Biochemist: The target is the bacterial ribonuclease VapC: MRQIFVDTSFWYAHAFAGDPHHQEAAAFLNHISATLVTSNFVFDELMTILRYDFGHHVAVKYGKHLRESKICTLIRLNADDEETAWSLFLKYGDQNFSFTDCTSFALMRRLGINEAAAFDGHFDAAGFIRLPEVPLRKNPR

The starting nanobody is: QLQLVESGGGLVQAGGSMRLSCAASRNIGRKHMGWHRQAPGKQRELVAKIKGVSITYADSVKGRFTISRDNTKNTVYLQMNSLKVEDTAVYYCAAGYFSGYPPYWGQGTQVTVSS

Predicted complex (target, then binder):
């Protein structure tokens, strides 16, 4: 069964019509036939930035969609995952990975998930396959 | 929504200095901030980016340009020294949370370097 981890950058692009990757995010979700997985740490980060950028109403509306989703499983990291994430955070001192990134990597390792839906280069840098298979946009217009 | 407004551009002689400012309408806190430029007939390119304590410069401006931010004023600066004719471009301020293409852009400010 194909599983894809979904990163904060992907959710944000999907939630914000003005994001340069919005159309790619929407098309991906419309056509994907895999089990989607995200984490409580991604959810935390997403709720925070949606609230700051778009207000409480938008964050709550999008958060409810994720919590009630039939196509995406929100997984809570266990203590071992968090210890692994801490170890990765220590190991990658020369990378600009957030702790949330490291929690994602830890969960993906435990679940055997090799593919991530993201519009952030960190998953490629960590050796995962980034989806959708489109170039990250680098310049406007 | 967040709005970015650049200022400080204009005409300057080669070898001169100029400081660009980018005022944000809201707290820029955790956002990654950057300066990009677009010369006539060319694609827009990254000039400088500040991500917390991490700073990245394009090779063509290293040692000459300095990016900084003042979170109390919600402002990002680009100090440009030893300016060259090749630095002539429209300079844009940009903001985002992720390493990809940022969703928030200013309208741009023209910098013209004359010989």
């Amino acid at each position: 069964m194909r599983q894809i981890f979904v990163d904060t950058s992907f959710w944000y692009a999907h939630a914000f019509a003005g994001d340069p990757h919005h159309q790619e995010a929407a098309a991906f979700l419309n056509h994907i036939s895999a089990t989607l997985v995200t984490s409580n740490f991604v959810f935390d980060e997403l709720m925070t930035i949606l609230r700051y950028d778009f207000g409480h109403h938008v964050a709550v509306k999008y958060g409810k969609h994720l919590r009630e989703s039939k196509i995406c499983t929100l997984i809570r990291l266990n203590a071992d995952d968090e210890e692994t994430a801490w170890s990765l955070f220590l190991k990658y001192g020369d990378q600009n990975f957030s702790f949330t990134d490291c929690t994602s990597f830890a969960l993906m390792r435990r679940l055997g998930i090799n593919e991530a839906a993201a519009f952030d280069g960190h998953f490629d840098a960590a050796g995962f396959i980034r989806l959708p298979e489109v170039p990250l946009r680098k310049n406007p217009r | 929504q967040l709005q970015l407004v650049e200022s400080g551009g204009g005409l300057v002689q080669a070898g001169g200095s100029m400081r660009l400012s980018c005022a944000a309408s809201r707290n820029i806190g955790r956002k990654h901030m950057g300066w990009h430029r677009q010369a006539p007939g060319k694609q827009r390119e990254l000039v400088a980016k500040i991500k917390g304590v991490s700073i990245t410069y394009a090779d063509s401006v290293k040692g000459r340009f300095t990016i900084s931010r003042d979170n109390t004023k919600n402002t990002v600066y680009l100090q440009m020294n030893s300016l060259k004719v090749e630095d002539t471009a429209v300079y844009y301020c940009a903001a985002g949370y992720f390493s990809g293409y940022p969703p928030y852009w200013g309208q741009g400010t023209q910098v013209t370097v004359s010989s």

All structures and binding effects here are computed, not measured.

The first design changes K to Y at position 31, in CDR1, numbering each chain sequentially. What happens?

Structural biologist: Predicted binding stays about the same. The binder's K31 forms a salt bridge with the target's D53, and tyrosine replaces it with a hydrogen bond, apparently an even trade. The starting design remains the incumbent, the best so far, on which the next is built.

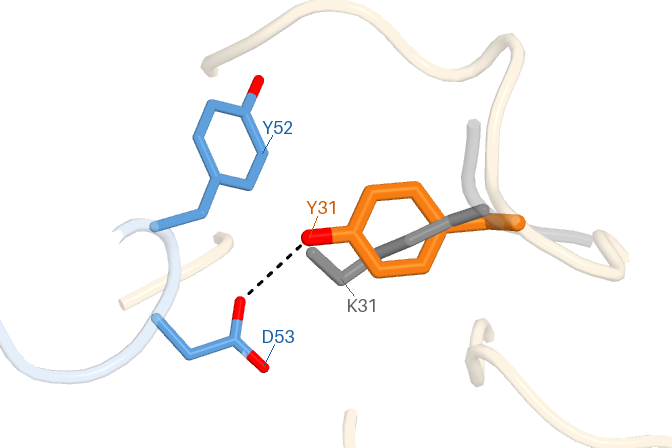
K to Y at position 31, with the old side chain gray, the new one orange and target residues Y52 and D53 blue. Each close-up shows one of several predicted models, with close polar atoms joined by dashes; a bond that most other predictions lack is treated as absent in the text.

Biochemist: What about R to Y at position 30, in CDR1, with P to V at position 103, in CDR3?

Structural biologist: That is a far poorer predicted binder. Originally, R30 only grazes the target's T48, while P103 rests against its F16 and D19. The variant cannot be placed reliably on the target, and neither mutation can be blamed separately.

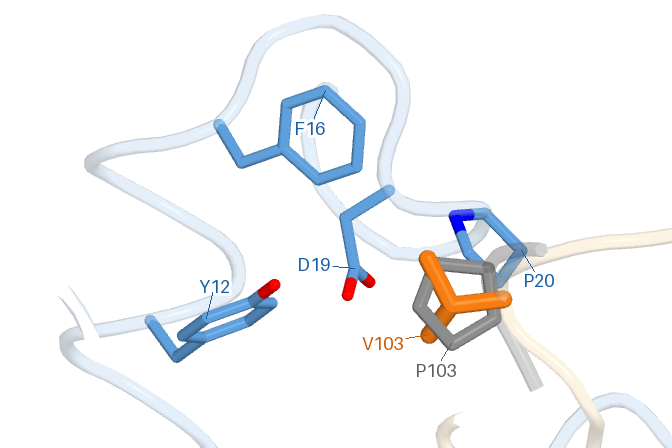
P to V at position 103, overlaid on the earlier design's pose beside target Y12, F16, D19 and P20.

Biochemist: And R to E at position 26, in CDR1, with P to I at position 103?

Structural biologist: The modelled interaction gets much weaker, leaving no trustworthy binding arrangement. In the incumbent, R26 hydrogen-bonds to the backbone of target D53. Glutamate might be repelled by that aspartate, or branched isoleucine might fit badly where proline meets target F16 and D19, but the pair leaves this unresolved.

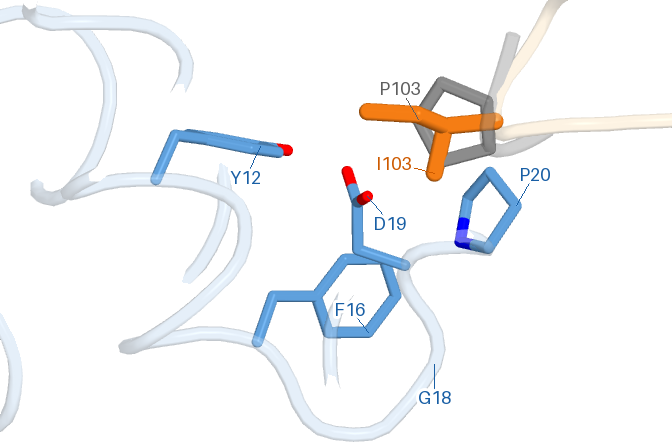
P to I at position 103, superimposed on the earlier design's pose near target Y12, F16, D19 and P20.

Biochemist: Suppose K to Y at position 31 returns, alongside Y to H at position 97 in CDR3?

Structural biologist: The modelled interface improves, and this becomes the incumbent. H97 preserves the tyrosine's packing against target Y12, I49 and D53, and its hydrogen bond to D53. Binder Y31 trades the salt bridge for a hydrogen bond to D53 and, along with R30, now lies against target Y52, while R26 loses its bond to the D53 backbone. Since Y31 alone makes little difference, I infer that the smaller ring at 97 helps, by itself or together with Y31.

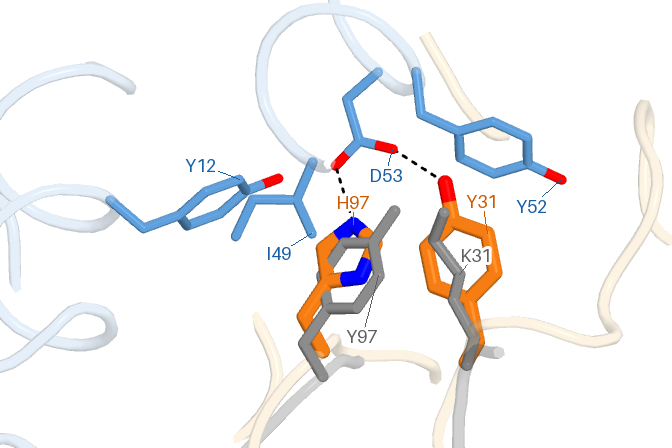
Y to H at position 97 and K to Y at position 31, with target Y12, I49, Y52 and D53.

Biochemist: From there, what does R to D at position 26 do?

Structural biologist: The design is predicted to bind more weakly. In the new incumbent, R26 leans on target Y52 and hydrogen-bonds to its backbone. Aspartate makes no lasting contact, perhaps because it is too short. The binder's N27 also loses a hydrogen bond to Y52, and its Q1 leaves target F16.

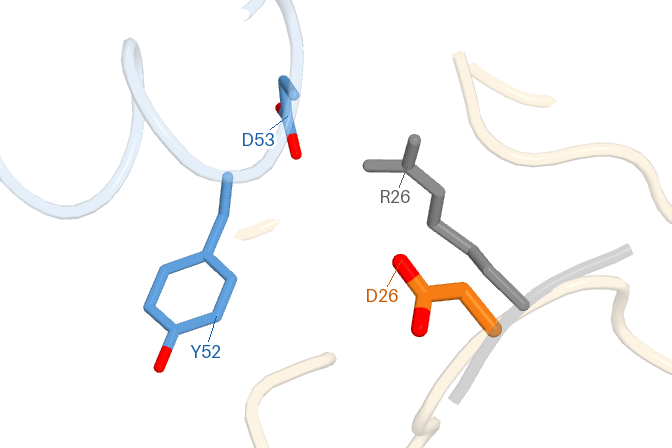
R to D at position 26, shown with target Y52 and D53.

Biochemist: How does Y to R at position 104, in CDR3, fare?

Structural biologist: The modelled interface deteriorates sharply. Binder Y104 hydrogen-bonds to target Y12 and D53 and sits against F16. With arginine, no dependable complex emerges. A positive charge might seem suited to D53, but a flexible chain probably cannot stand in for the ring.

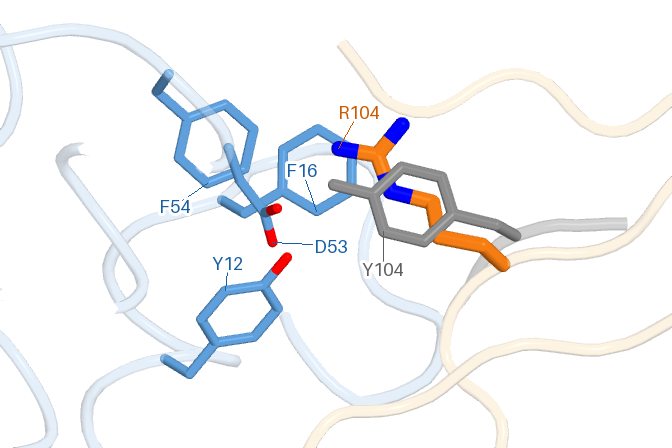
Y to R at position 104, among target Y12, F16, D53 and F54.

Biochemist: What about Y to W at position 101, in the same loop?

Structural biologist: Predicted binding is essentially unchanged, so tyrosine stays. Tryptophan keeps the contact with target P20 and also reaches R137, but the larger ring brings no evident benefit.

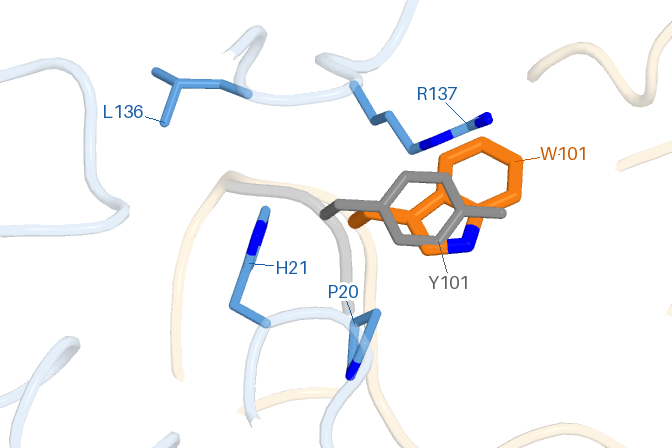
Y to W at position 101, near target P20, H21, L136 and R137.

Biochemist: And Y to E at position 31?

Structural biologist: It is a much poorer predicted binder. Tyrosine's packing against target Y52 and hydrogen bond to D53 give way to a negative charge close to that aspartate. Other contacts shift, with binder R26 leaving the Y52 backbone for a salt bridge to D53, but they do not compensate. Repulsion is a plausible cause, since both lysine and tyrosine are tolerated here.

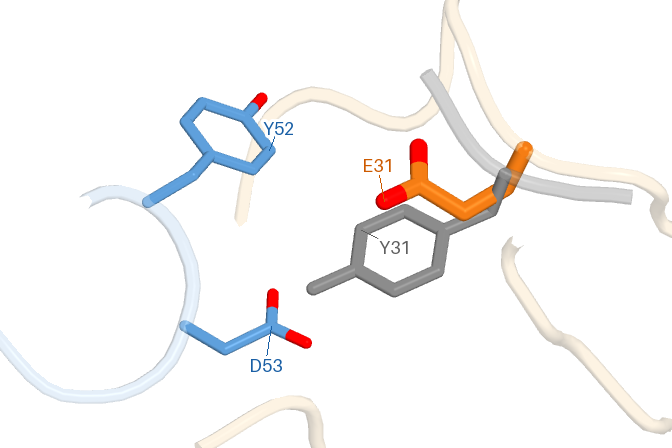
Y to E at position 31, beside target Y52 and D53.

Biochemist: What follows from Y to N at position 104?

Structural biologist: The modelled interaction becomes far weaker, and the binder's placement is uncertain. Asparagine can form hydrogen bonds, but it probably lacks the reach and flat surface that let tyrosine meet target Y12, D53 and F16 together.

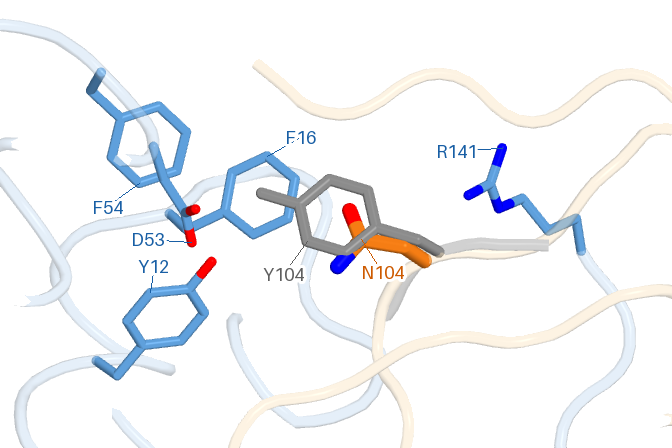
Y to N at position 104, with target Y12, F16, D53, F54 and R141.

Biochemist: How about P to S at position 103?

Structural biologist: This design is predicted to bind more tightly and takes over as the incumbent. Proline simply rests against target F16 and D19, whereas serine, with its small polar side chain, hydrogen-bonds to D19. Binder Y101 also shifts from target P20 to S9 and H21 and forms its own hydrogen bond to D19. The gain may come from both the new bonding and a loop freed from proline's constraint.

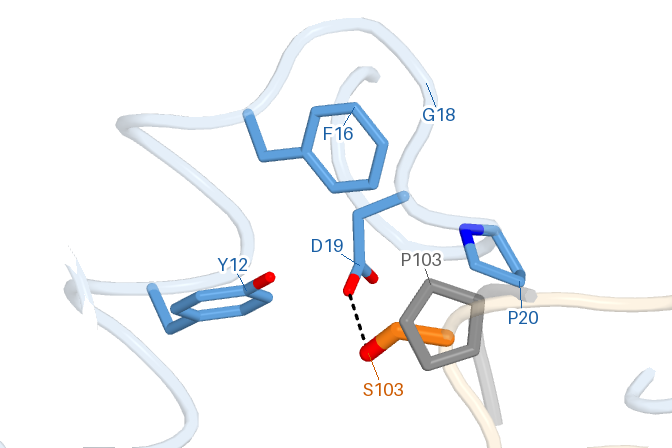
P to S at position 103, near target Y12, F16, D19 and P20.

Biochemist: With that serine in place, what does H to M at position 97 do?

Structural biologist: The modelled interface deteriorates greatly. Methionine still lies against target Y12 and I49 and adds Y52, but histidine's packing and hydrogen bond with D53 disappear. That suggests hydrophobic contact alone is insufficient here, and that the aspartate needs a polar partner.

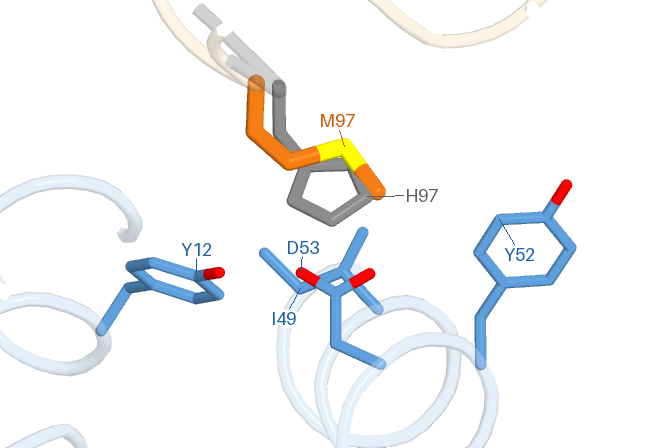
H to M at position 97, among target Y12, I49, Y52 and D53.

Biochemist: And T to E at position 56, in CDR2?

Structural biologist: The modelled interaction holds level, and the incumbent stands. Neither residue makes a persistent contact with the target, which probably explains why the added charge matters so little.

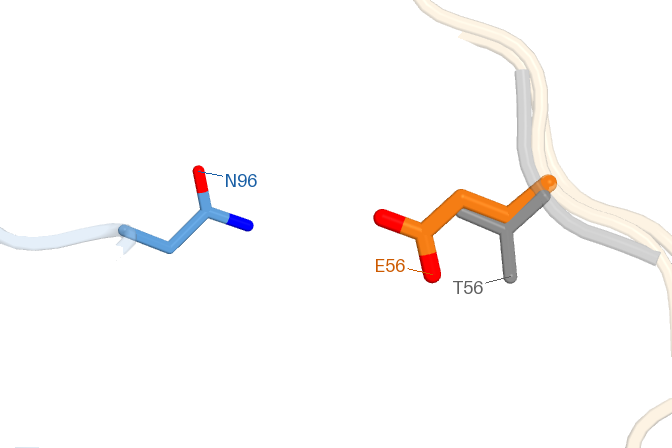
T to E at position 56, shown with target N96.

Biochemist: What happens with Y to F at position 101?

Structural biologist: It is an equally good predicted binder, more or less, and is not carried forward. Tyrosine touches target S9, H21 and F119 and hydrogen-bonds to D19. Phenylalanine loses that bond but settles against H21, F119, D120 and R130, so the hydroxyl appears dispensable.

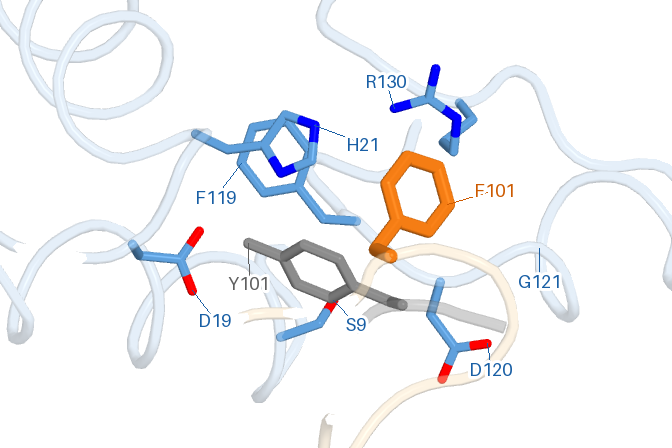
Y to F at position 101, with target residues including S9, D19, H21, F119, D120 and R130.

Biochemist: And the same mutation, Y to F, at position 104?

Structural biologist: Predicted binding hardly moves, so the incumbent keeps tyrosine. The hydrogen bonds to target Y12 and D53 vanish, yet phenylalanine retains F16 and nestles against D53 and F54. Set beside the arginine and asparagine results, this points to the aromatic ring as the important feature.

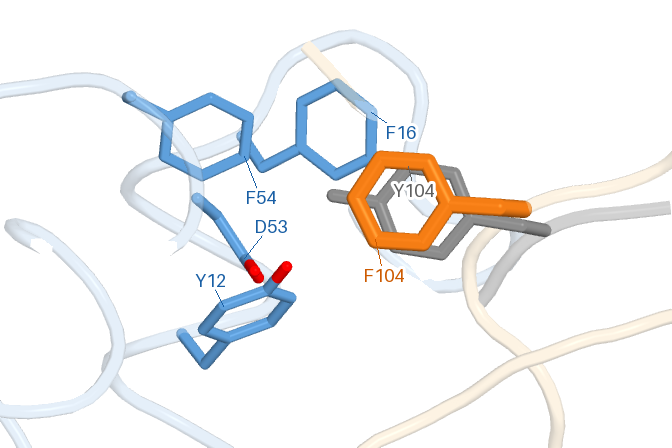
Y to F at position 104, beside target Y12, F16, D53 and F54.

Biochemist: What about F to N at position 98 together with Y to S at position 101, both in CDR3?

Structural biologist: The design is predicted to bind far more weakly, with no reliable orientation on the target. In the incumbent, F98 covers target T8, S9, Y12 and I49, while Y101 engages S9, D19, H21 and F119. Small polar residues presumably sacrifice much of that packing, though I cannot apportion the loss between the mutations.

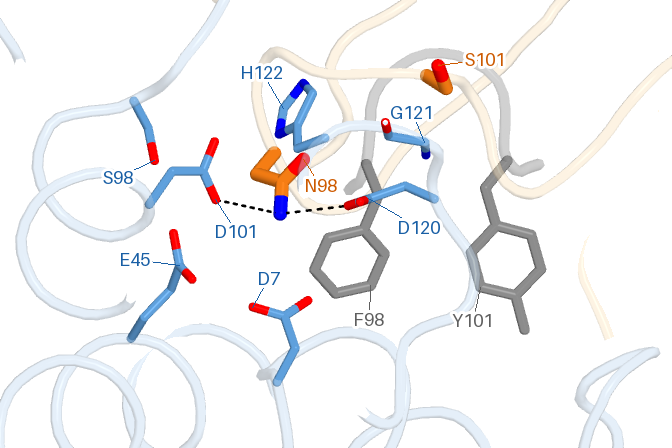
F to N at position 98 and Y to S at position 101, with target residues including D7, E45, D120 and H122.

Biochemist: How does P to F at position 102, also in CDR3, turn out?

Structural biologist: The modelled interaction gets stronger, making this the incumbent. Proline only brushes target P20, and phenylalanine makes similarly glancing contact with P20 and R141, while binder Y101 loses its contact with target S9. These contacts do not explain the gain.

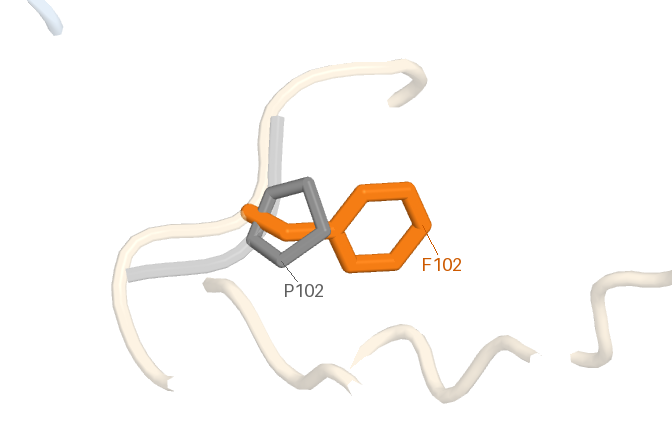
P to F at position 102, with no target residue close enough to be drawn.

Biochemist: And R to Y at position 26, combined with S to P at position 99 in CDR3?

Structural biologist: That gives a poorer predicted binder. Arginine's packing and backbone hydrogen bond with target Y52 dwindle to tyrosine's marginal contact with Y52 and D53. Proline sits against target H122, where serine only skims N96, D120 and H122. Losing arginine may be the cost, as the earlier aspartate suggests, but proline could also strain the loop.

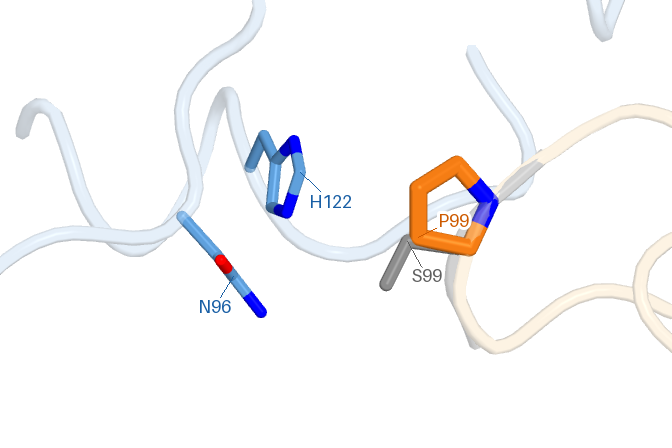
S to P at position 99, near target N96 and H122.

Biochemist: What does H to F at position 97 do?

Structural biologist: The modelled interface deteriorates severely. Phenylalanine fits against target Y12, I49, Y52 and D53 but cannot supply histidine's hydrogen bond to D53. Tyrosine and histidine both make that bond, while methionine and phenylalanine lack it and fare badly, so it is probably central to this position.

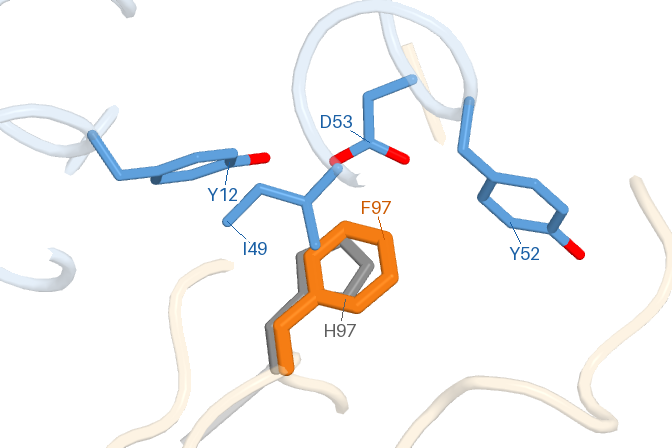
H to F at position 97, with target Y12, I49, Y52 and D53.

Biochemist: Which design is best overall?

Structural biologist: The one carrying K to Y at position 31, Y to H at position 97, P to F at position 102 and P to S at position 103. It is predicted to bind far more tightly than the starting nanobody, and its interface is modelled with confidence. Its sequence is: QLQLVESGGGLVQAGGSMRLSCAASRNIGRYHMGWHRQAPGKQRELVAKIKGVSITYADSVKGRFTISRDNTKNTVYLQMNSLKVEDTAVYYCAAGHFSGYFSYWGQGTQVTVSS

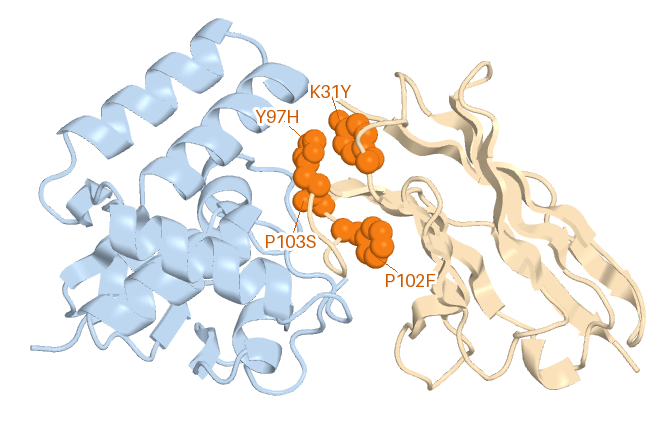
The whole final complex, with the target pale blue, the binder pale orange and side chains that differ from the start as orange spheres.

Biochemist: So what does this target want from a binder?

Structural biologist: The predictions favor hydrogen-bond donors facing its aspartates, surrounded by aromatic packing, mostly from CDR3. Around target D53, they favor histidine at binder position 97, tyrosine at 31 and an aromatic ring at 104, whose hydroxyl seems optional. Arginine at 26 holds the neighboring target Y52. Near target D19, they favor a small polar serine at 103, while 101 accepts each aromatic tried. Binder F98 covers target Y12 and I49 and looks worth keeping, although it is never changed alone. Phenylalanine is preferred to proline at 102 for reasons that remain unclear.

The predictions argue against acidic residues at 26 or 31, a side chain at 97 that cannot donate a hydrogen bond, and removing the ring at 104 or those at 98 and 101 together. Valine and isoleucine at 103 are also suspect, though each appears only alongside another mutation.